# Designing a nanobody against an L7ae-like ribosomal protein

The target is the 50S ribosomal protein L7ae-like protein from Eubacteriaceae.

Target sequence: MLKSFDANTIVVGTRQTVKMIKKDKVSRVYIAKDCDEPIQQRIANLCEEHGIEIEQVDTMEELGEAAGIERKTAAVAKLK

Starting nanobody: QVQLVESGGGSVQAGGSLRLSCAASGNTSIIRVMGWFRQGPGKEREGVASILIRLNMTYYTDSVKGRFTISQDNAKNTIYLQMNSLKPEDTAMYFCAGLKEIKQGWYRPENYDYWGRGTQVTVSS

Predicted structure:
């Protein structure tokens, strides 16, 4: 069961996750199993290239709820 | 050069379980994805489950979700497929495969670079 994140420690969404990975500011990524395959592939490749741990979450709805937003999200990045 | 050797196949009654193993040897560091495929009588080879070795991310075809589990033992360069609640339609030759890059289509056999010889799984009613 995914517990809620501290909002000051994360960024939410695929674009923000990719941006922060490239800035070397990410310690861990959470990705939803039901998001589009191109998104999963893009995030997985970046995490492998940058040595970042990744965790799968069952649904975009669960991940959005844990991130404290009123909508589903494909990805959340935990900041260093 | 990479070699893949499957084991653990056999015959079971419906509702039973089997655990498949695939040991990788040779230049295994170039493998990014490993997966299980199967080919039933009169059918094309299809993806069953895959795992991104370095990230420990897993994917499953819909028909096996909740029943099959792919896992790995990095120290042994081995992946496993735990197959529970087996059905007659799971009867197939099961193949281990390896892929050098993370790309779309984990379920597509034409994307995979290395293949084992297969192990037979037979599920009787």

Every structure and change in binding described here is a computed prediction, not a laboratory measurement.

1. The first candidate, L55->F in the nanobody's CDR2 loop, gives a predicted gain and becomes the current lead. Leucine rests against the target's helix residues A44, C47 and E48 and its strand residue I54, and so does phenylalanine. The larger ring probably fills the space between helix and strand better. The binder's Y59 and I102 also gain contacts, although its T58 and G105 lose backbone hydrogen bonds.

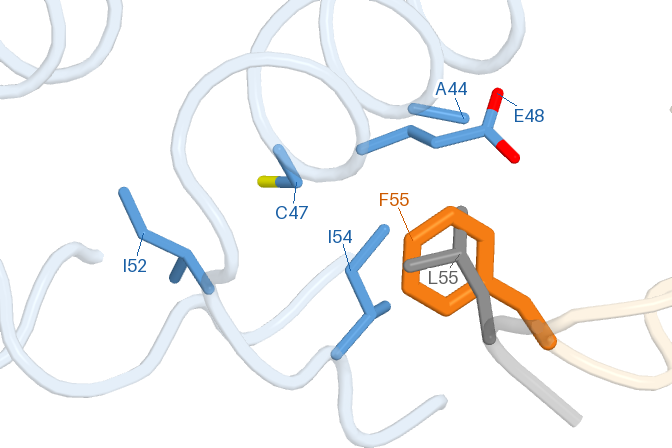
L55->F, with the old side chain in gray, the new one in orange, and target residues A44, C47, E48, I52 and I54 in blue. The close-ups each come from a single predicted structure, whose polar contacts are dashed; the text counts only contacts that most of the models share.

2. With Y59->S, also in CDR2, computed binding goes down sharply. Tyrosine lies along the target's helical E37, Q40 and Q41 and hydrogen-bonds to the glutamines. The serine version cannot be placed reliably on the target, which suggests that a hydroxyl on a short side chain is no substitute for the ring.

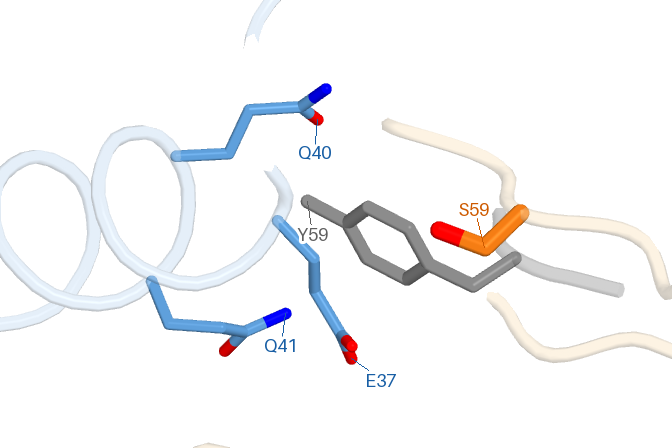
Y59->S beside target residues E37, Q40 and Q41.

3. In CDR3, I102->S is predicted to destabilize the complex severely. Isoleucine covers the target's Q41, A44, N45 and E48 along one face of the helix, whereas serine yields no dependable bound structure. Even polar residues offer carbon surface to pack against, and serine is probably too small and polar to use it.

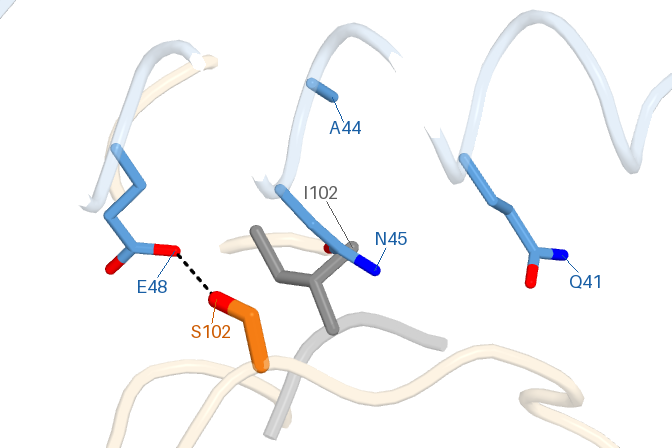
I102->S with target residues Q41, A44, N45 and E48.

4. I102->V brings a large predicted loss. Valine is just one carbon smaller, but it holds only the target's N45, letting go of Q41, A44 and E48. The binder's M57 shifts from target I54 to Q40, and its W106 meets target Q41. In this lead, isoleucine's extra reach seems to matter.

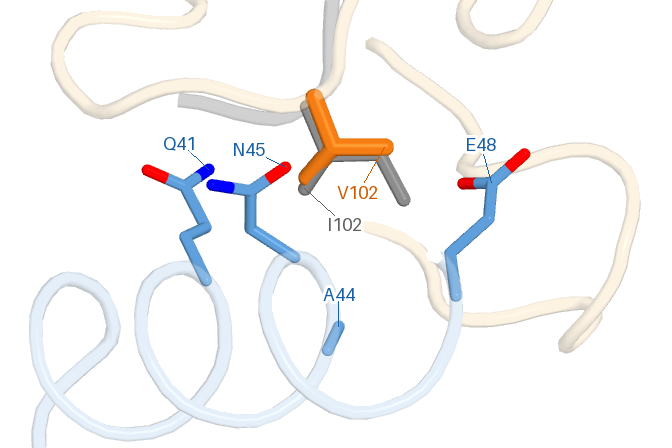
I102->V near target residues Q41, A44, N45 and E48.

5. The CDR2 swap M57->E makes the modelled interaction much weaker. Methionine leans on the target's strand at I54 and Q56, and with glutamate no trustworthy arrangement emerges. A likely cause is the cost of partly burying a charge where a flexible, nonpolar chain fits.

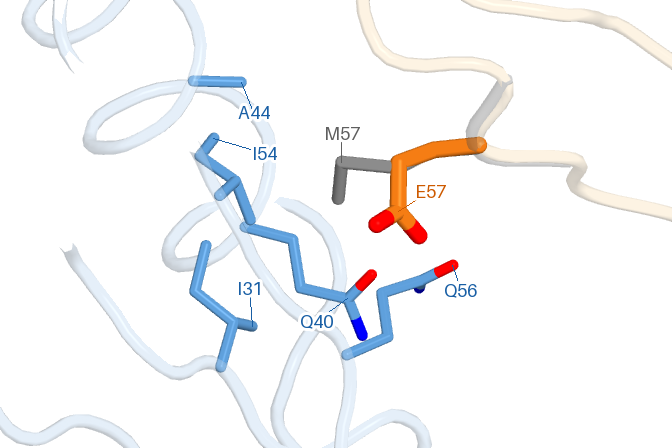
M57->E laid onto the earlier design's pose, with target residues I31, Q40, A44, I54 and Q56.

6. L52->N, in CDR2, is expected to hurt binding. Leucine only grazes the target's Q41 and A44, and asparagine grazes A44 alone. Elsewhere, the binder's W106 loses a hydrogen bond to target E37 while its G105 gains one, and its M57 picks up contacts. These mixed changes do not clearly explain the result.

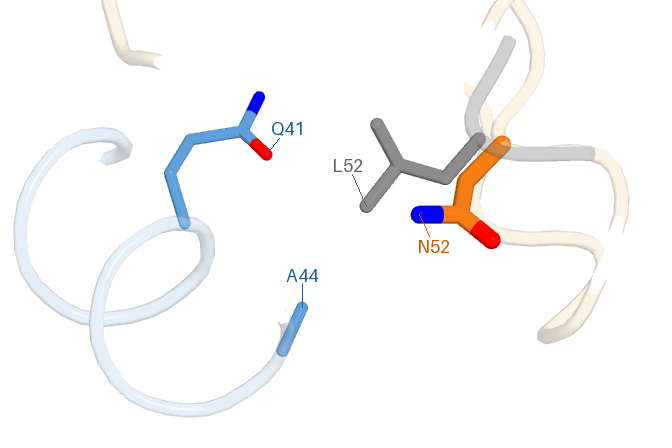
L52->N next to target residues Q41 and A44.

7. Computed binding falls steeply with F55->V. Valine keeps the target's C47, E48 and I54, and even makes a backbone hydrogen bond to I54, but it loses A44. The binder's Y59 also stops packing against target E37, Q40 and Q41. A small side chain here may let the whole loop settle differently, at a cost to its neighbors.

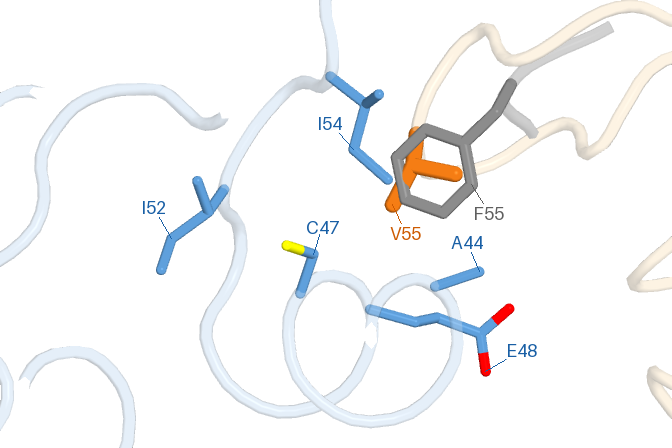
F55->V among target residues A44, C47, E48, I52 and I54.

8. L52->R produces a large predicted gain, and the current lead is now L52->R/L55->F. Where leucine hardly reaches the helix, arginine hydrogen-bonds to the target's Q41 and N45, lies against A44 and forms a salt bridge with E48. Its long stem and positive tip appear well matched to a small alanine surrounded by amides and an acid. Nearby, the binder's T58 regains its backbone hydrogen bond to target Q56, M57 trades target I54 for Q40 and A44, and I102 gives up target A44.

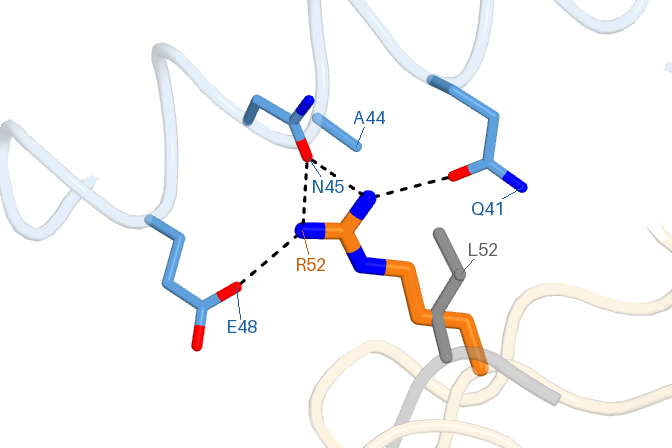
L52->R with target residues Q41, A44, N45 and E48.

9. F55->L restores the starting residue, and the modelled interaction gets far weaker. In this lead, phenylalanine touches the target's A44, C47, E48, E53 and I54, while leucine misses C47 and E53. The binder's R54 also moves its salt bridge from target E53 to E48. The ring's breadth seems to count even with arginine at binder position 52.

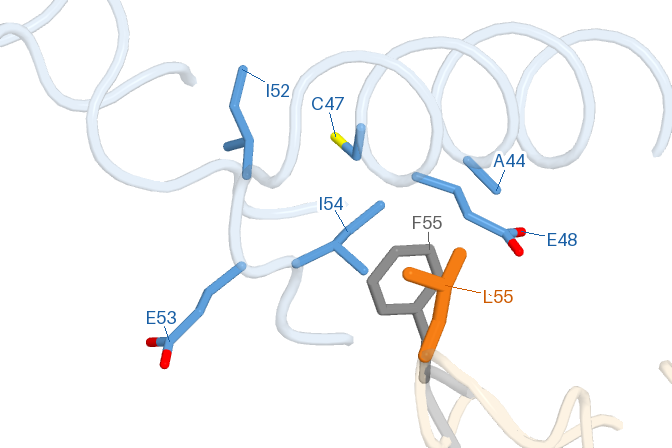
F55->L amid target residues A44, C47, E48, E53 and I54.

10. R52->Y is expected to hurt binding badly. Arginine links to the target's Q41, N45 and E48, but the tyrosine candidate has no convincing bound model. A rigid, neutral ring cannot form the salt bridge and may fit poorly over target A44, so size alone is apparently not enough.

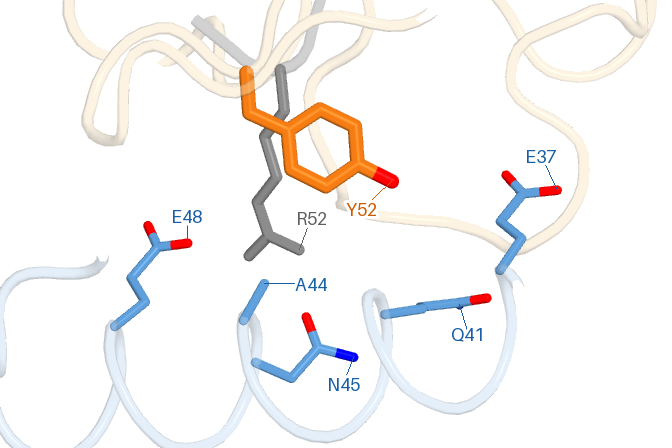
R52->Y beside target residues E37, Q41, A44, N45 and E48.

11. With Y59->F, computed binding goes up, and the swap joins the current lead. Phenylalanine stays against the target's E37, Q40 and Q41 while giving up tyrosine's hydrogen bonds to the glutamines. No new contact explains the gain. Perhaps the ring does the useful work, and the hydroxyl's bonds do not repay the cost of taking it out of water.

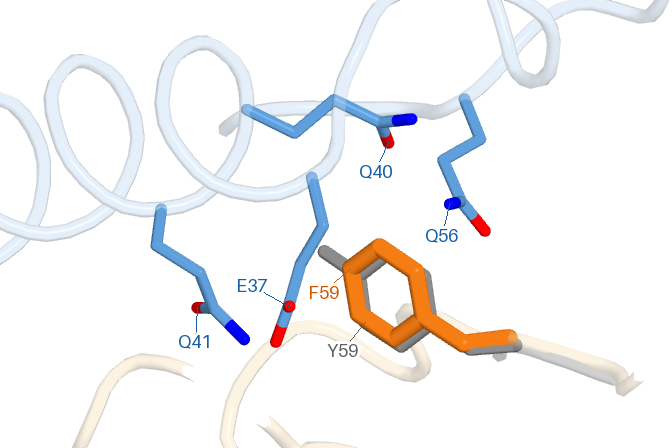
Y59->F with target residues E37, Q40, Q41 and Q56.

12. A large predicted loss follows M57->H. Methionine now spans the target's helix, at Q40 and A44, and its strand, at Q56. With histidine, the nanobody's placement becomes uncertain. A stiff, polar ring probably cannot thread this space as methionine does.

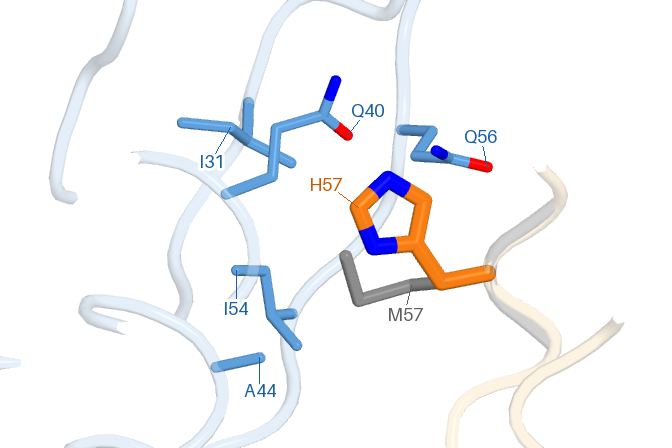
M57->H laid onto the earlier design's pose, with target residues I31, Q40, A44, I54 and Q56.

13. M57->T is predicted to destabilize the complex greatly. There is no reliable structure to show what becomes of methionine's contacts with the target's Q40, A44 and Q56. Threonine is short, branched and polar, and together with glutamate and histidine it suggests that this site needs a long, pliable, nonpolar chain.

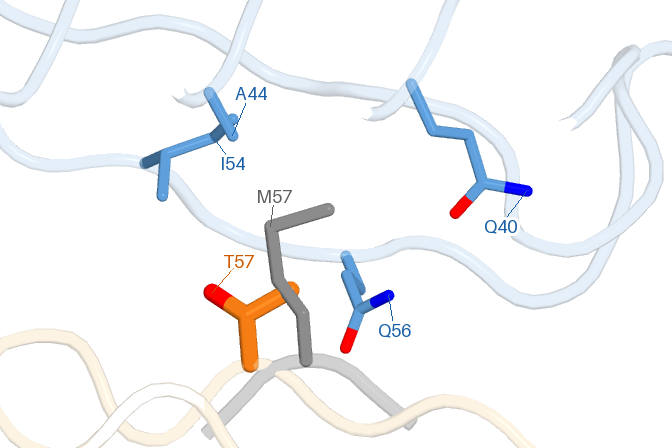
M57->T near target residues Q40, A44, I54 and Q56.

14. F59->D sends computed binding far down. The ring that covers the target's E37, Q40 and Q41 is gone, and no credible binding mode is found. Aspartate would also bring a negative charge near target E37. Repulsion may contribute, though the earlier serine result suggests that losing the ring is damaging enough.

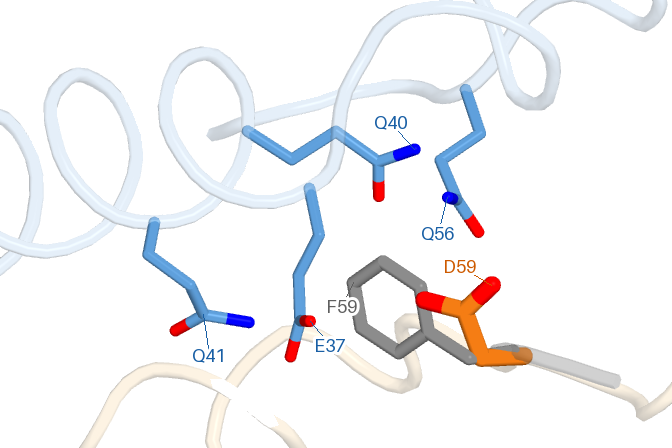
F59->D next to target residues E37, Q40, Q41 and Q56.

15. F55->V, now made in the lead carrying R52 and F59, leaves the modelled interaction much weaker. Valine retains the target's E48 and I54 but not A44 or C47. The binder's R54 switches its salt bridge from target E53 to E48, as it does with leucine, and its W106 no longer rests on target E37. Valine again looks too small for the site.

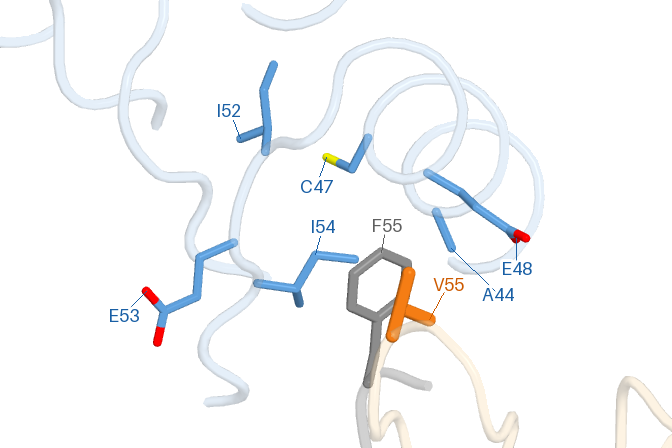
F55->V with target residues A44, C47, E48, E53 and I54.

16. Repeating I102->V on the current lead leaves predicted binding about the same, and isoleucine stays. Either residue merely brushes the target's Q41 and N45. The same swap is costly in candidate 4, where isoleucine lies closely along the helix. The binder's R52 has since occupied that stretch, which plausibly makes position 102 less important.

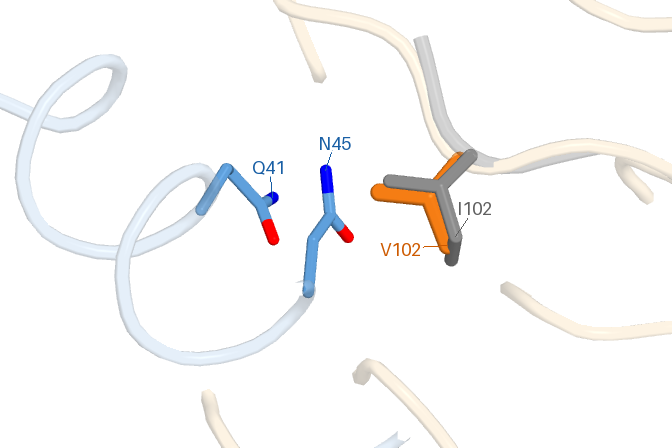
I102->V beside target residues Q41 and N45.

17. The swap R52->Q gives a predicted loss. Glutamine keeps the hydrogen bond to the target's Q41 but lacks arginine's bond to N45, contact with A44 and salt bridge to E48. The binder's I102 moves in on target N45, and its M57 reaches target I31, but these contacts do not appear to make up for arginine's length and charge.

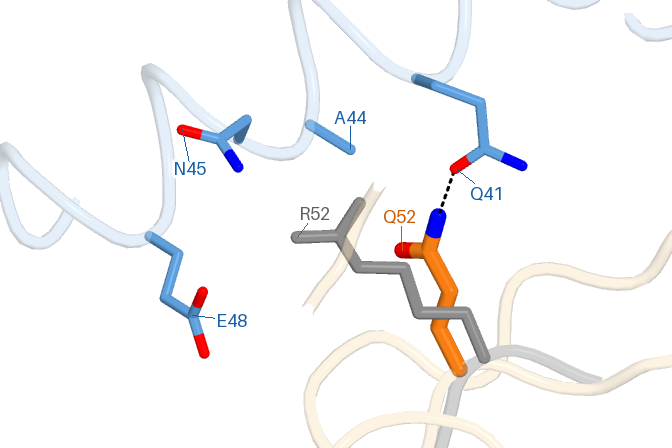
R52->Q near target residues Q41, A44, N45 and E48.

18. With F55->W, computed binding drops a long way. Tryptophan keeps the target's C47, E48 and I54 and adds a hydrogen bond to E53, yet it loses A44. The double ring may be too bulky to sit where phenylalanine does. Since leucine and valine also fall short, the site seems to select for a particular size and shape.

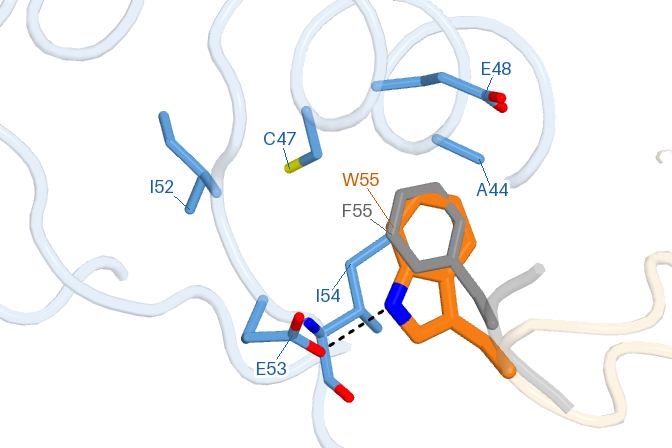
F55->W among target residues A44, C47, E48, E53 and I54.

The best design overall is candidate 11, L52->R/L55->F/Y59->F. It shows a large predicted gain over the starting nanobody, and its interface is modelled with confidence.

Final sequence: QVQLVESGGGSVQAGGSLRLSCAASGNTSIIRVMGWFRQGPGKEREGVASIRIRFNMTFYTDSVKGRFTISQDNAKNTIYLQMNSLKPEDTAMYFCAGLKEIKQGWYRPENYDYWGRGTQVTVSS

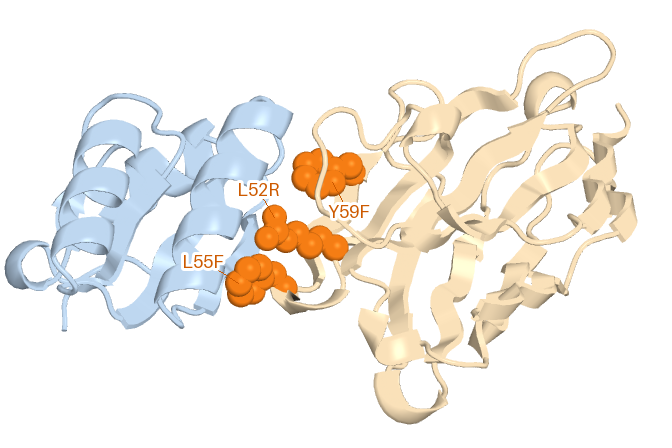
The final complex, with the target in pale blue, the binder in pale orange, and the side chains of L52->R/L55->F/Y59->F as orange spheres.

The predictions favor a binder whose CDR2 covers the target's helical surface from E37 to E48 and the strand beside it. At binder position 52 they favor arginine, which reaches target Q41 and N45 and pairs with E48. Position 55 does best with phenylalanine, set between the target's A44, C47, E48 and I54. Position 57 suits a flexible, nonpolar methionine bridging helix and strand, and position 59 an aromatic ring over target E37, Q40 and Q41, preferably without a hydroxyl.

Around this core, the final model has salt bridges from binder R32 to target E48 and from binder R54 to target E53, with binder T58 hydrogen-bonded to target Q56. In CDR3, Q104 meets target P38, while G105 and W106 hold target E37. None of these supporting residues is swapped, so their importance is untested. Binder position 102 favors isoleucine while it lies closely against the helix, but tolerates valine in the final design.

The predictions argue against small polar residues at binder position 59, polar or charged ones at 57, neutral replacements for arginine at 52, and side chains either smaller or bulkier than phenylalanine at 55. At the aromatic positions, they favor a well-fitted ring over an extra hydrogen bond.